The starting design is an antibody Fv modelled against the sporulation protein YqfC from Bacillota, or possibly one domain of it. All structures and binding outcomes here are computed predictions, and none is measured in an assay.

Target: MKKLKLVRSIDNYINDKKFSILYKNNKLDIINYTKIMDFSDTKISISYLDSKYIITGTNLVISKMLEEEVLITGNIEGISFNK

Starting design: VH: DVQLQESGPSLVKPSQTLSLTCSVTGDLVRKEVWSWIRKFPGNRLEYMGYVIYKDSTLYNPSLKSRISITRDTSKNQYYLDLNSVTTEDTATYYCANFQGEYWGQGTLVTVSA VL: DIVLTQSPATLSVTPGNSVSLSCRASQSVGSSLHWYQQKSHESPRLLIKFASTLESGIPSRFSGSGSGTDFTLSINSVETEDFGMYFCQQRSNSLPTFGGGTKLEIK

The predicted pose of the binder on its target:
Amino acid sequence: MKKLKLVRSIDNYINDKKFSILYKNNKLDIINYTKIMDFSDTKISISYLDSKYIITGTNLVISKMLEEEVLITGNIEGISFNK
Amino acid sequence: DVQLQESGPSLVKPSQTLSLTCSVTGDLVRKEVWSWIRKFPGNRLEYMGYVIYKDSTLYNPSLKSRISITRDTSKNQYYLDLNSVTTEDTATYYCANFQGEYWGQGTLVTVSA
Amino acid sequence: DIVLTQSPATLSVTPGNSVSLSCRASQSVGSSLHWYQQKSHESPRLLIKFASTLESGIPSRFSGSGSGTDFTLSINSVETEDFGMYFCQQRSNSLPTFGGGTKLEIK
């Protein structure tokens, strides 16, 4: 467990992994986020470092949640960037 | 498949802290948004709050500083602590995932001197 | 808080007949309205999600409709196992809340 997490951190550094948001096919894939702060059917708040990202829409569902990736589905209407 | 089980005391005295555990099998606690919900006598349901990945929480404002929802991913459990209880906290307590697909069987907690 | 008002409080029906249960929100919840059934000594069971989507494993005699503030759960040809409490829940842009419930009982 601890060794696997350490290896993953080193792998991210070596492979130049960084925060990204990909919207495709009405799905929002957020990678290397810091934290999911808030969650409802119409609003999901994500942080990356000191930046806050607010996803708005209808019927929002987190369909995948991993340590470094969250996939949001539903009818995504907007992303608000709030620094 | 996914099963939730509440555990904890069935009787708590006024002014004490009510502490409940939800044990999850068939899914990982780190992968979902997990809720506590209670049902009062008279069939009124109250959403108490949730905990999400990396320990973000939302609490019902009516419970404010009295409530704490935490989790232990190594035990695949999450917890409810409700401070300073009164007889008005007597209810059946449920753990559930946020979307309401899976519920525990519920545990009746009576607050009585 | 978004208040959900369910009506009627009690609905008596003879098995085989169809019924509709109402849930009205104090402000628009869009399609963020979910229906649960709870029988005596059981946990709530999700029936309808997002106003009109039938949960997997729920009989097709259950259906949901509405958006905004006015929502309906319909049971076509009520069966004896359908008696119990029905609750609506919203999870829109605020604290999730439940309606006060409708008791469906045998006439």

Numbering runs sequentially along each chain. Binder residues are marked heavy or light, and all others belong to the target.

The light chain gathers around the loop residue D41. Light R91 forms a salt bridge to it, light S32 and light H34 donate hydrogen bonds, and light F50 rests against it. Heavy V33 and heavy F98 pack against F39, while the heavy CDR-H2 loop lies along I36, Y33, M65 and E67. Each step is compared with the baseline, the best design up to that point.

## Step 1

Would you expect light S32->E with light R91->S to loosen the hold on the target?

Result: Yes, the predicted hold is far looser, and no reliable pose emerges. Both original residues engage D41. Removing its positive partner while placing another acid beside it probably makes the pocket unfavourable, though the two effects cannot be separated.

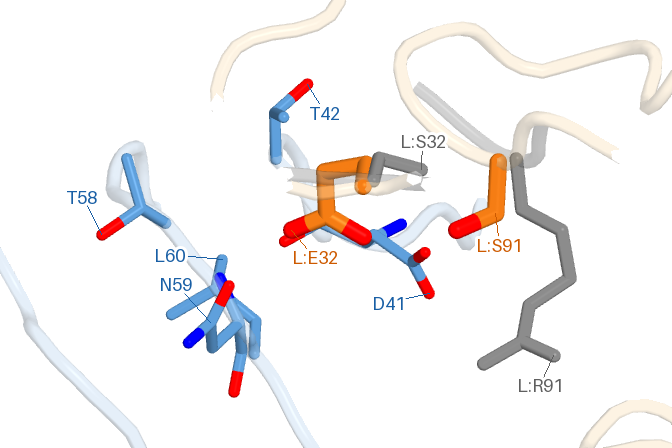
Light R91->S and light S32->E laid onto the earlier pose near D41, T42 and N59, with old side chains gray, new ones orange and target residues blue. Throughout, dashed lines are the polar contacts of just the one model drawn; the description keeps to bonds found in a majority of the models.

## Step 2

Does heavy F98->Y strengthen binding?

Result: Yes, predicted binding strengthens, and the substitution is kept. Either ring in this CDR-H3 position packs against F39. Tyrosine preserves the aromatic contact and adds a hydroxyl, but no new contact explains the gain.

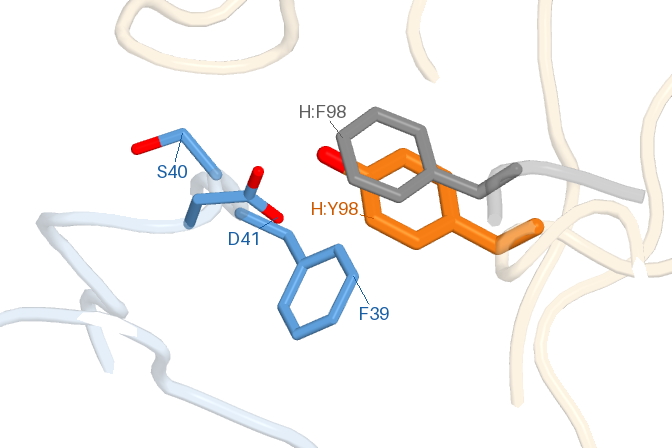
Heavy F98->Y beside F39, S40 and D41.

## Step 3

What's the verdict on heavy R30->S with heavy E32->Y?

Result: Favourable: modelled binding improves, and both join the baseline. The two CDR-H1 residues originally only graze M65. Heavy S30 still does, and heavy Y32 has no lasting target contact, so the contacts leave the improvement unexplained.

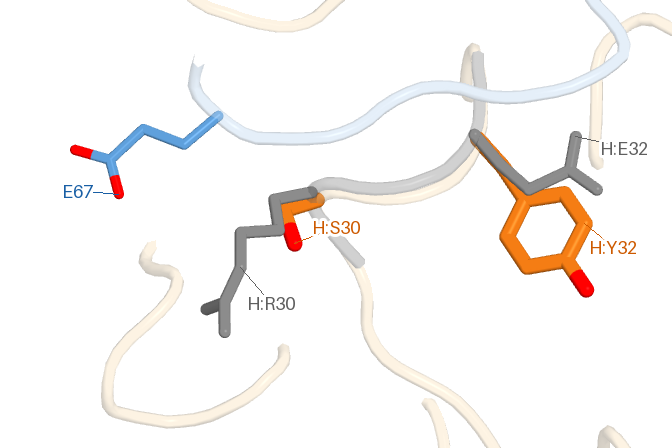
Heavy R30->S and heavy E32->Y with E67.

## Step 4

If only improvements are worth making, does heavy L58->K with light N93->S qualify?

Result: It doesn't; predicted binding goes down. Heavy position 58 stays clear of the target as either residue, and light position 93 brushes S40 as before. Nothing in these contacts accounts for the loss.

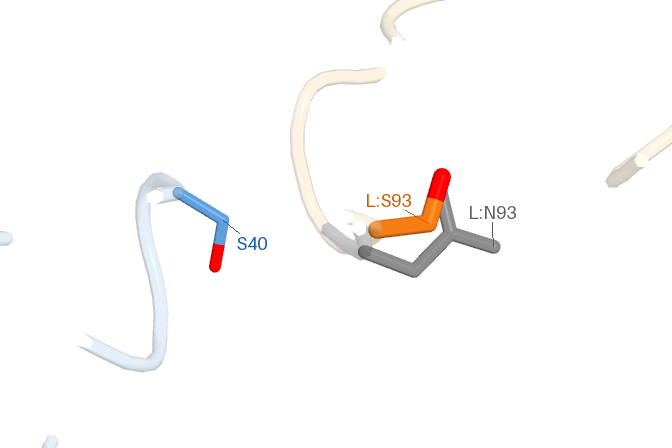
Light N93->S next to S40.

## Step 5

Is the version with heavy Y98->F and light R91->I a better binder than the baseline?

Result: No, it is predicted to be far poorer, with no dependable pose. Heavy F98 already supported a pose in the starting design, which points to light I91 as the larger problem. Its hydrocarbon side chain cannot replace the salt bridge to D41.

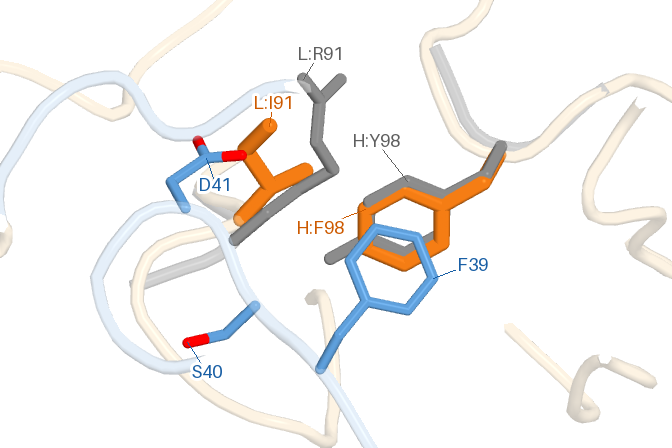
Heavy Y98->F and light R91->I laid onto the earlier pose by F39, S40 and D41.

## Step 6

Is binding enhanced by heavy K31->S?

Result: No, computed binding is essentially unaltered, so the lysine stays. It only skims M65, whereas serine packs against K64 and makes a backbone-to-backbone hydrogen bond with M65. Added contacts do not always bring a gain.

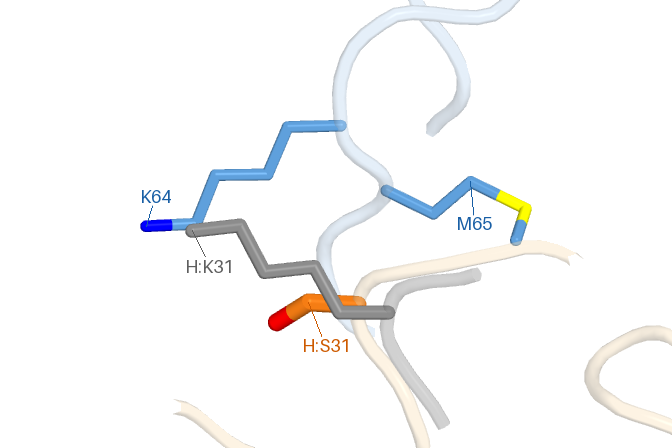
Heavy K31->S beside K64 and M65.

## Step 7

Would you expect heavy Y53->I with light S31->T to loosen the hold?

Result: No, the modelled hold tightens, and both are carried forward. Heavy I53 trades Y33 for L66 while keeping M65 and E67. Neighbouring heavy K54 now packs against E67 and hydrogen-bonds to its backbone. Light T31 retains the serine's bond to N59. The smaller residue may let CDR-H2 settle better, but neither substitution is tested alone.

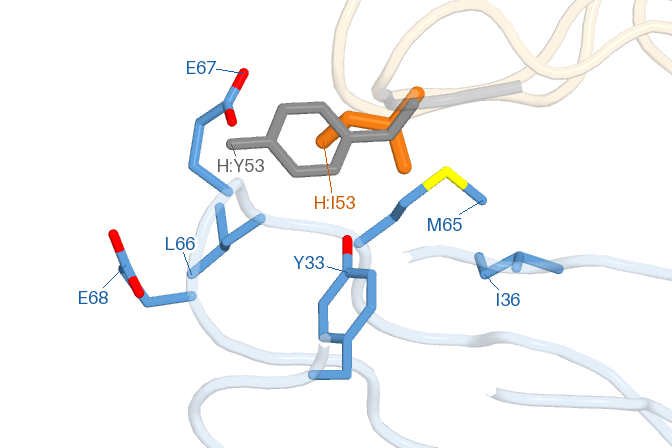
Heavy Y53->I among Y33, M65, L66 and E67.

## Step 8

Does heavy I53->Y with light S92->A strengthen binding?

Result: No, predicted binding gets weaker. The tyrosine regains Y33 and bonds to the E67 backbone, while heavy K54 loses its contacts with E67. Light A92 keeps a backbone bond to T42 and adds one to S40. In this arrangement, the ring may be displacing a useful neighbour.

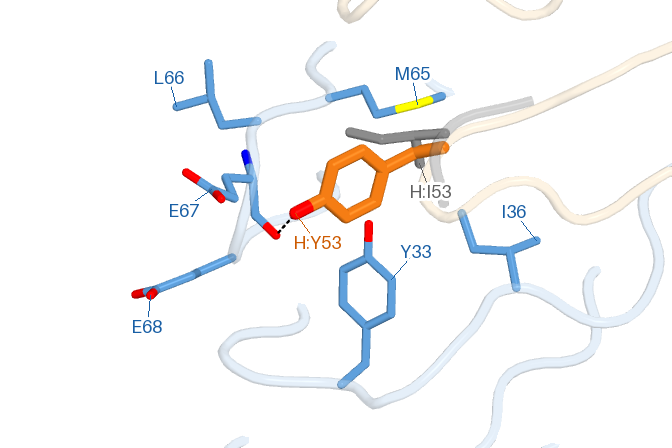
Heavy I53->Y near Y33, M65, L66 and E67.

## Step 9

What's the verdict on heavy V33->F, heavy I53->R, heavy S56->Y and light R91->K together?

Result: Unfavourable, with much weaker predicted binding. The larger heavy residues reach further: heavy F33 adds I36, I62 and M65, heavy R53 bonds to Y33, and heavy Y56 covers I36 through D38. However, heavy K54 loses its backbone bonds to Y33 and E67. Light K91 keeps the charge but loses the D41 salt bridge, suggesting that arginine's reach and shape matter.

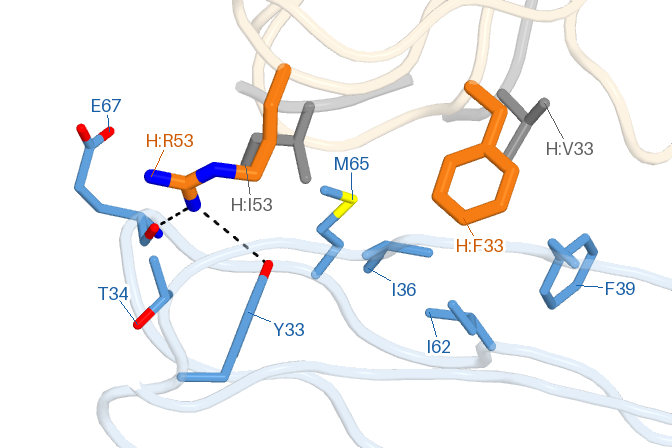
Heavy I53->R and heavy V33->F with Y33, I36, F39, I62 and M65.

## Step 10

Does the combination of heavy Y32->N, heavy V33->R, heavy I52->D and heavy I53->N qualify as an improvement?

Result: It doesn't; predicted binding falls sharply, and the model finds no convincing pose. Three of the old side chains pack against F39, I36, M65 and L66. Polar or charged replacements probably suit this greasy surface badly.

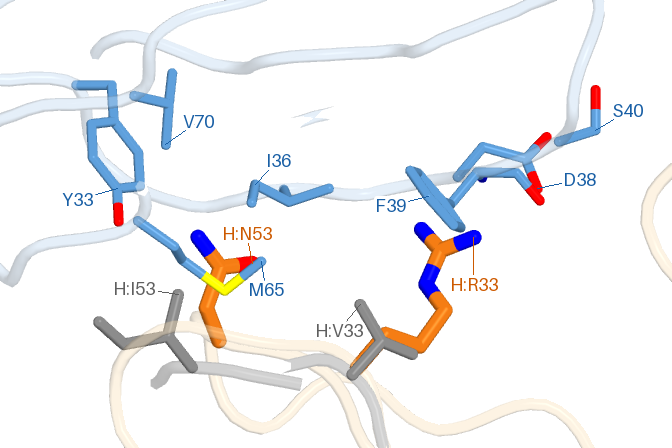
Heavy I53->N and heavy V33->R laid onto the earlier pose near I36, F39 and M65.

## Step 11

Is the version with heavy Y50->S, heavy I53->Y, heavy L58->K and light S92->A a better binder?

Result: Yes, it is predicted to be better and becomes the baseline. Heavy Y50, by now only brushing D38 and F39, gives way to a serine with no steady contact. Heavy K58 forms a salt bridge with D38, packs against F39 and bonds to its backbone. Light A92 again adds the S40 bond.

Heavy Y53 takes a new seat against I36, I62, S63, K64 and V70, bonding to the K64 backbone. Heavy K54 exchanges E67 for a salt bridge with E68, heavy I52 gains F39, and heavy S56 loses its I36 bond.

Three of these substitutions appeared in the weaker variants of steps 4 and 8. Shrinking heavy Y50 may make room for them to work, although no variant isolates it.

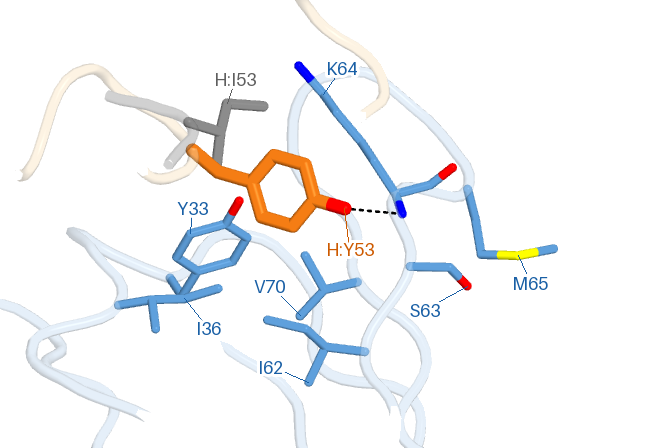
Heavy I53->Y among I36, I62, S63, K64 and V70.

## Step 12

Is binding enhanced by heavy I52->L, heavy Y53->H, heavy Y98->N and light S32->Y?

Result: No, modelled binding is greatly diminished. Heavy L52 adds M65, but heavy H53 leaves the tyrosine's seat for Y33 and the stretch from M65 to E68. Heavy N98 still touches F39, without a ring. Light Y32 packs more widely but loses the D41 hydrogen bond, and light T31 loses its bond to N59. Any of these losses could contribute.

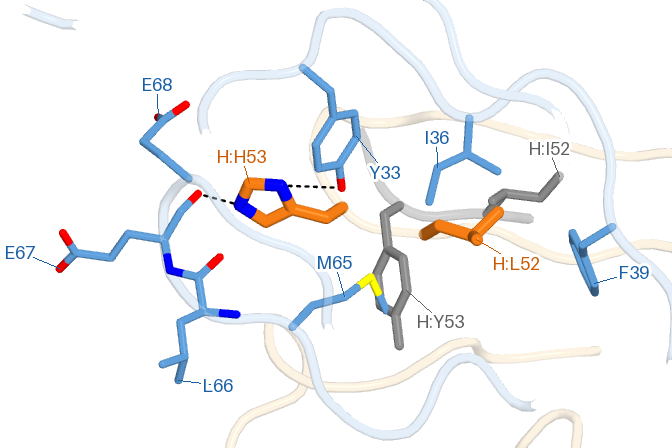
Heavy Y53->H and heavy I52->L with Y33, I36, F39, M65 and E67.

## Step 13

Would you expect heavy I52->L alone to loosen the hold?

Result: No, the predicted hold is about the same, and isoleucine stays. Both isomers pack against I36 and F39, with only small changes nearby. Leucine is therefore unlikely to explain step 12 by itself.

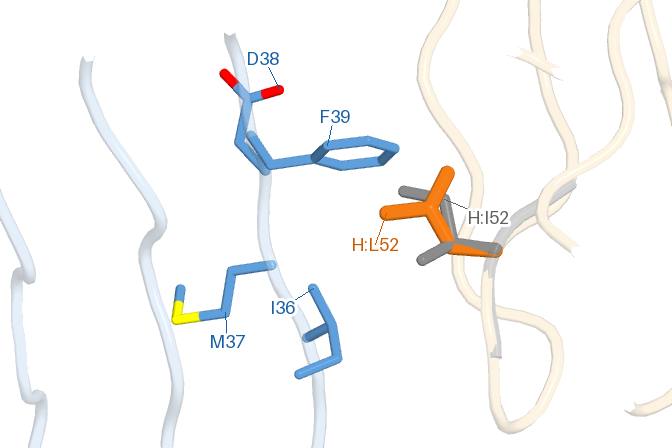
Heavy I52->L beside I36 and F39.

## Step 14

Does heavy S56->R with light F50->Y strengthen binding?

Result: No, computed binding gets far weaker. Where serine only grazes K35 and I36, arginine presses a like charge against K35. Light Y50 keeps N59 but loses D41 and V61. Heavy Y53 also slips away from I36, I62 and S63, so both chains appear disturbed.

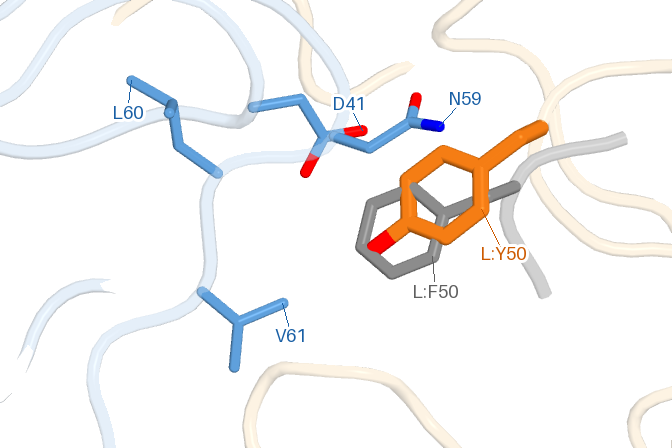
Light F50->Y by D41, N59 and V61.

## Step 15

What's the verdict on heavy S56->H with light S32->G?

Result: Unfavourable, with a large predicted loss. Histidine packs against K35 and bonds to the I36 backbone, but heavy Y53 loses the same three contacts. Glycine has no hydroxyl to offer D41 and scarcely reaches it. Either change could be responsible.

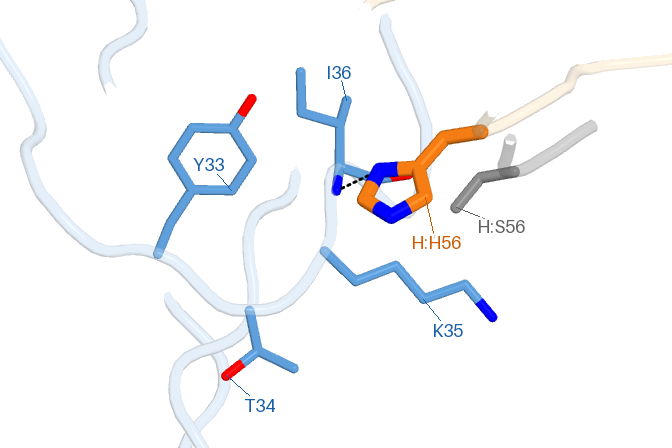
Heavy S56->H next to K35 and I36.

## Step 16

Does heavy S56->N with light F50->R qualify as an improvement?

Result: It doesn't; predicted binding drops steeply. Light R50 retains only N59 and forms no salt bridge with D41. Heavy N56 packs against K35, and heavy Y53 again loses I36, I62 and S63. This recurring shift suggests that larger residues at heavy position 56 unseat the ring, though each comes with a light substitution.

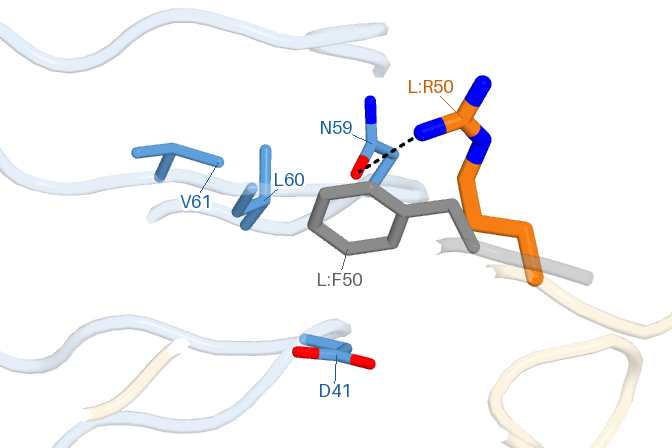
Light F50->R near D41, N59 and V61.

## Step 17

Is the version with heavy K58->Y and light R91->I a better binder?

Result: No, it is predicted to be much poorer and has no trustworthy pose. The substitutions remove the positive partners of both D38 and D41, plausibly releasing an anchor on each chain.

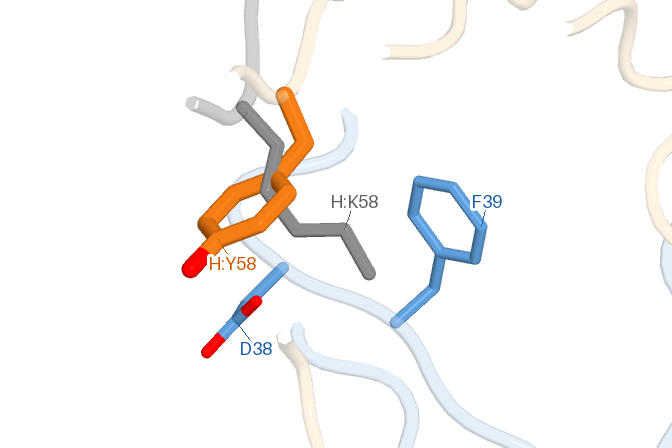
Heavy K58->Y with D38 and F39.

## Step 18

Is binding enhanced by heavy S30->P, heavy K54->T, heavy K58->F and light R91->I?

Result: No, predicted binding is severely diminished, and the pose changes. Heavy P30 meets L66 and heavy F58 packs against I36 and F39, while heavy T54 grazes L4 and light I91 grazes F39. The salt bridges these positions made with E68, D38 and D41 are gone, and the new packing apparently cannot compensate.

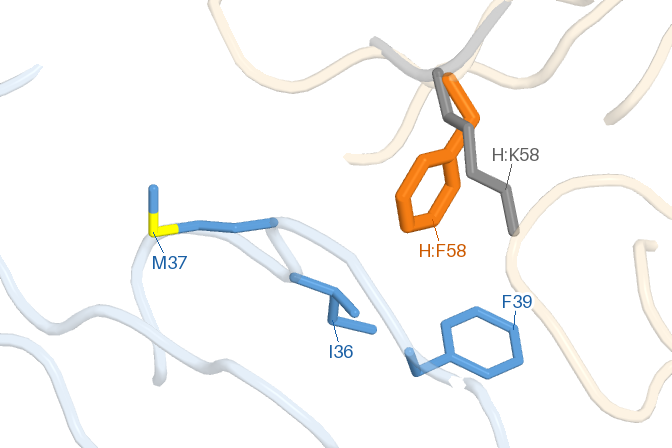
Heavy K58->F near I36, M37 and F39, with the old binder laid onto the new pose.

## The overall best design

The design from step 11 is best, with a confidently modelled interface and far better predicted binding than the start. It carries heavy R30->S, heavy E32->Y, heavy Y50->S, heavy L58->K, heavy F98->Y, light S31->T and light S92->A.

Final design: VH: DVQLQESGPSLVKPSQTLSLTCSVTGDLVSKYVWSWIRKFPGNRLEYMGSVIYKDSTKYNPSLKSRISITRDTSKNQYYLDLNSVTTEDTATYYCANYQGEYWGQGTLVTVSA VL: DIVLTQSPATLSVTPGNSVSLSCRASQSVGTSLHWYQQKSHESPRLLIKFASTLESGIPSRFSGSGSGTDFTLSINSVETEDFGMYFCQQRANSLPTFGGGTKLEIK

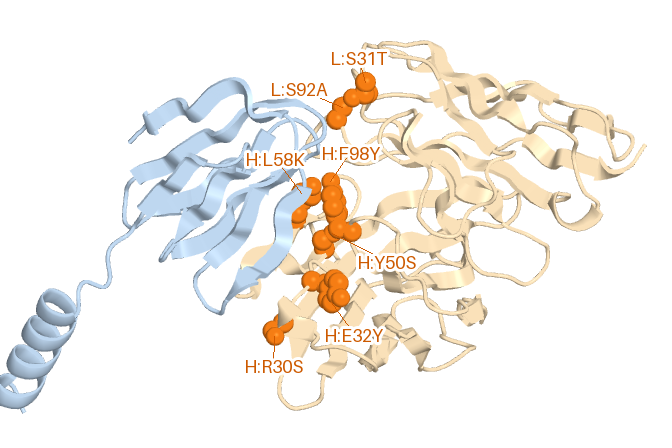
The whole final complex, with the target pale blue, the binder pale orange and side chains that differ from the start as orange spheres.

## What does this target want?

The predictions favour surrounding D41 with an arginine at light 91, hydrogen-bond donors at light S32 and light H34, and the ring of light F50, which also covers V61. Every variant replacing light R91, light S32 or light F50 fares far worse, though always alongside other substitutions.

Around F39 and I36, they favour hydrophobic packing from heavy V33, isoleucine or leucine at heavy 52, and tyrosine at heavy 98. With a small residue at heavy 50, heavy Y53 fits against I62 and V70, and heavy K58 pairs with D38. Heavy K54 supplies a positive partner for E68.

The predictions argue against polar replacements across the hydrophobic patch, larger residues at heavy 56, positive charge beside K35, and trading salt bridges for extra packing.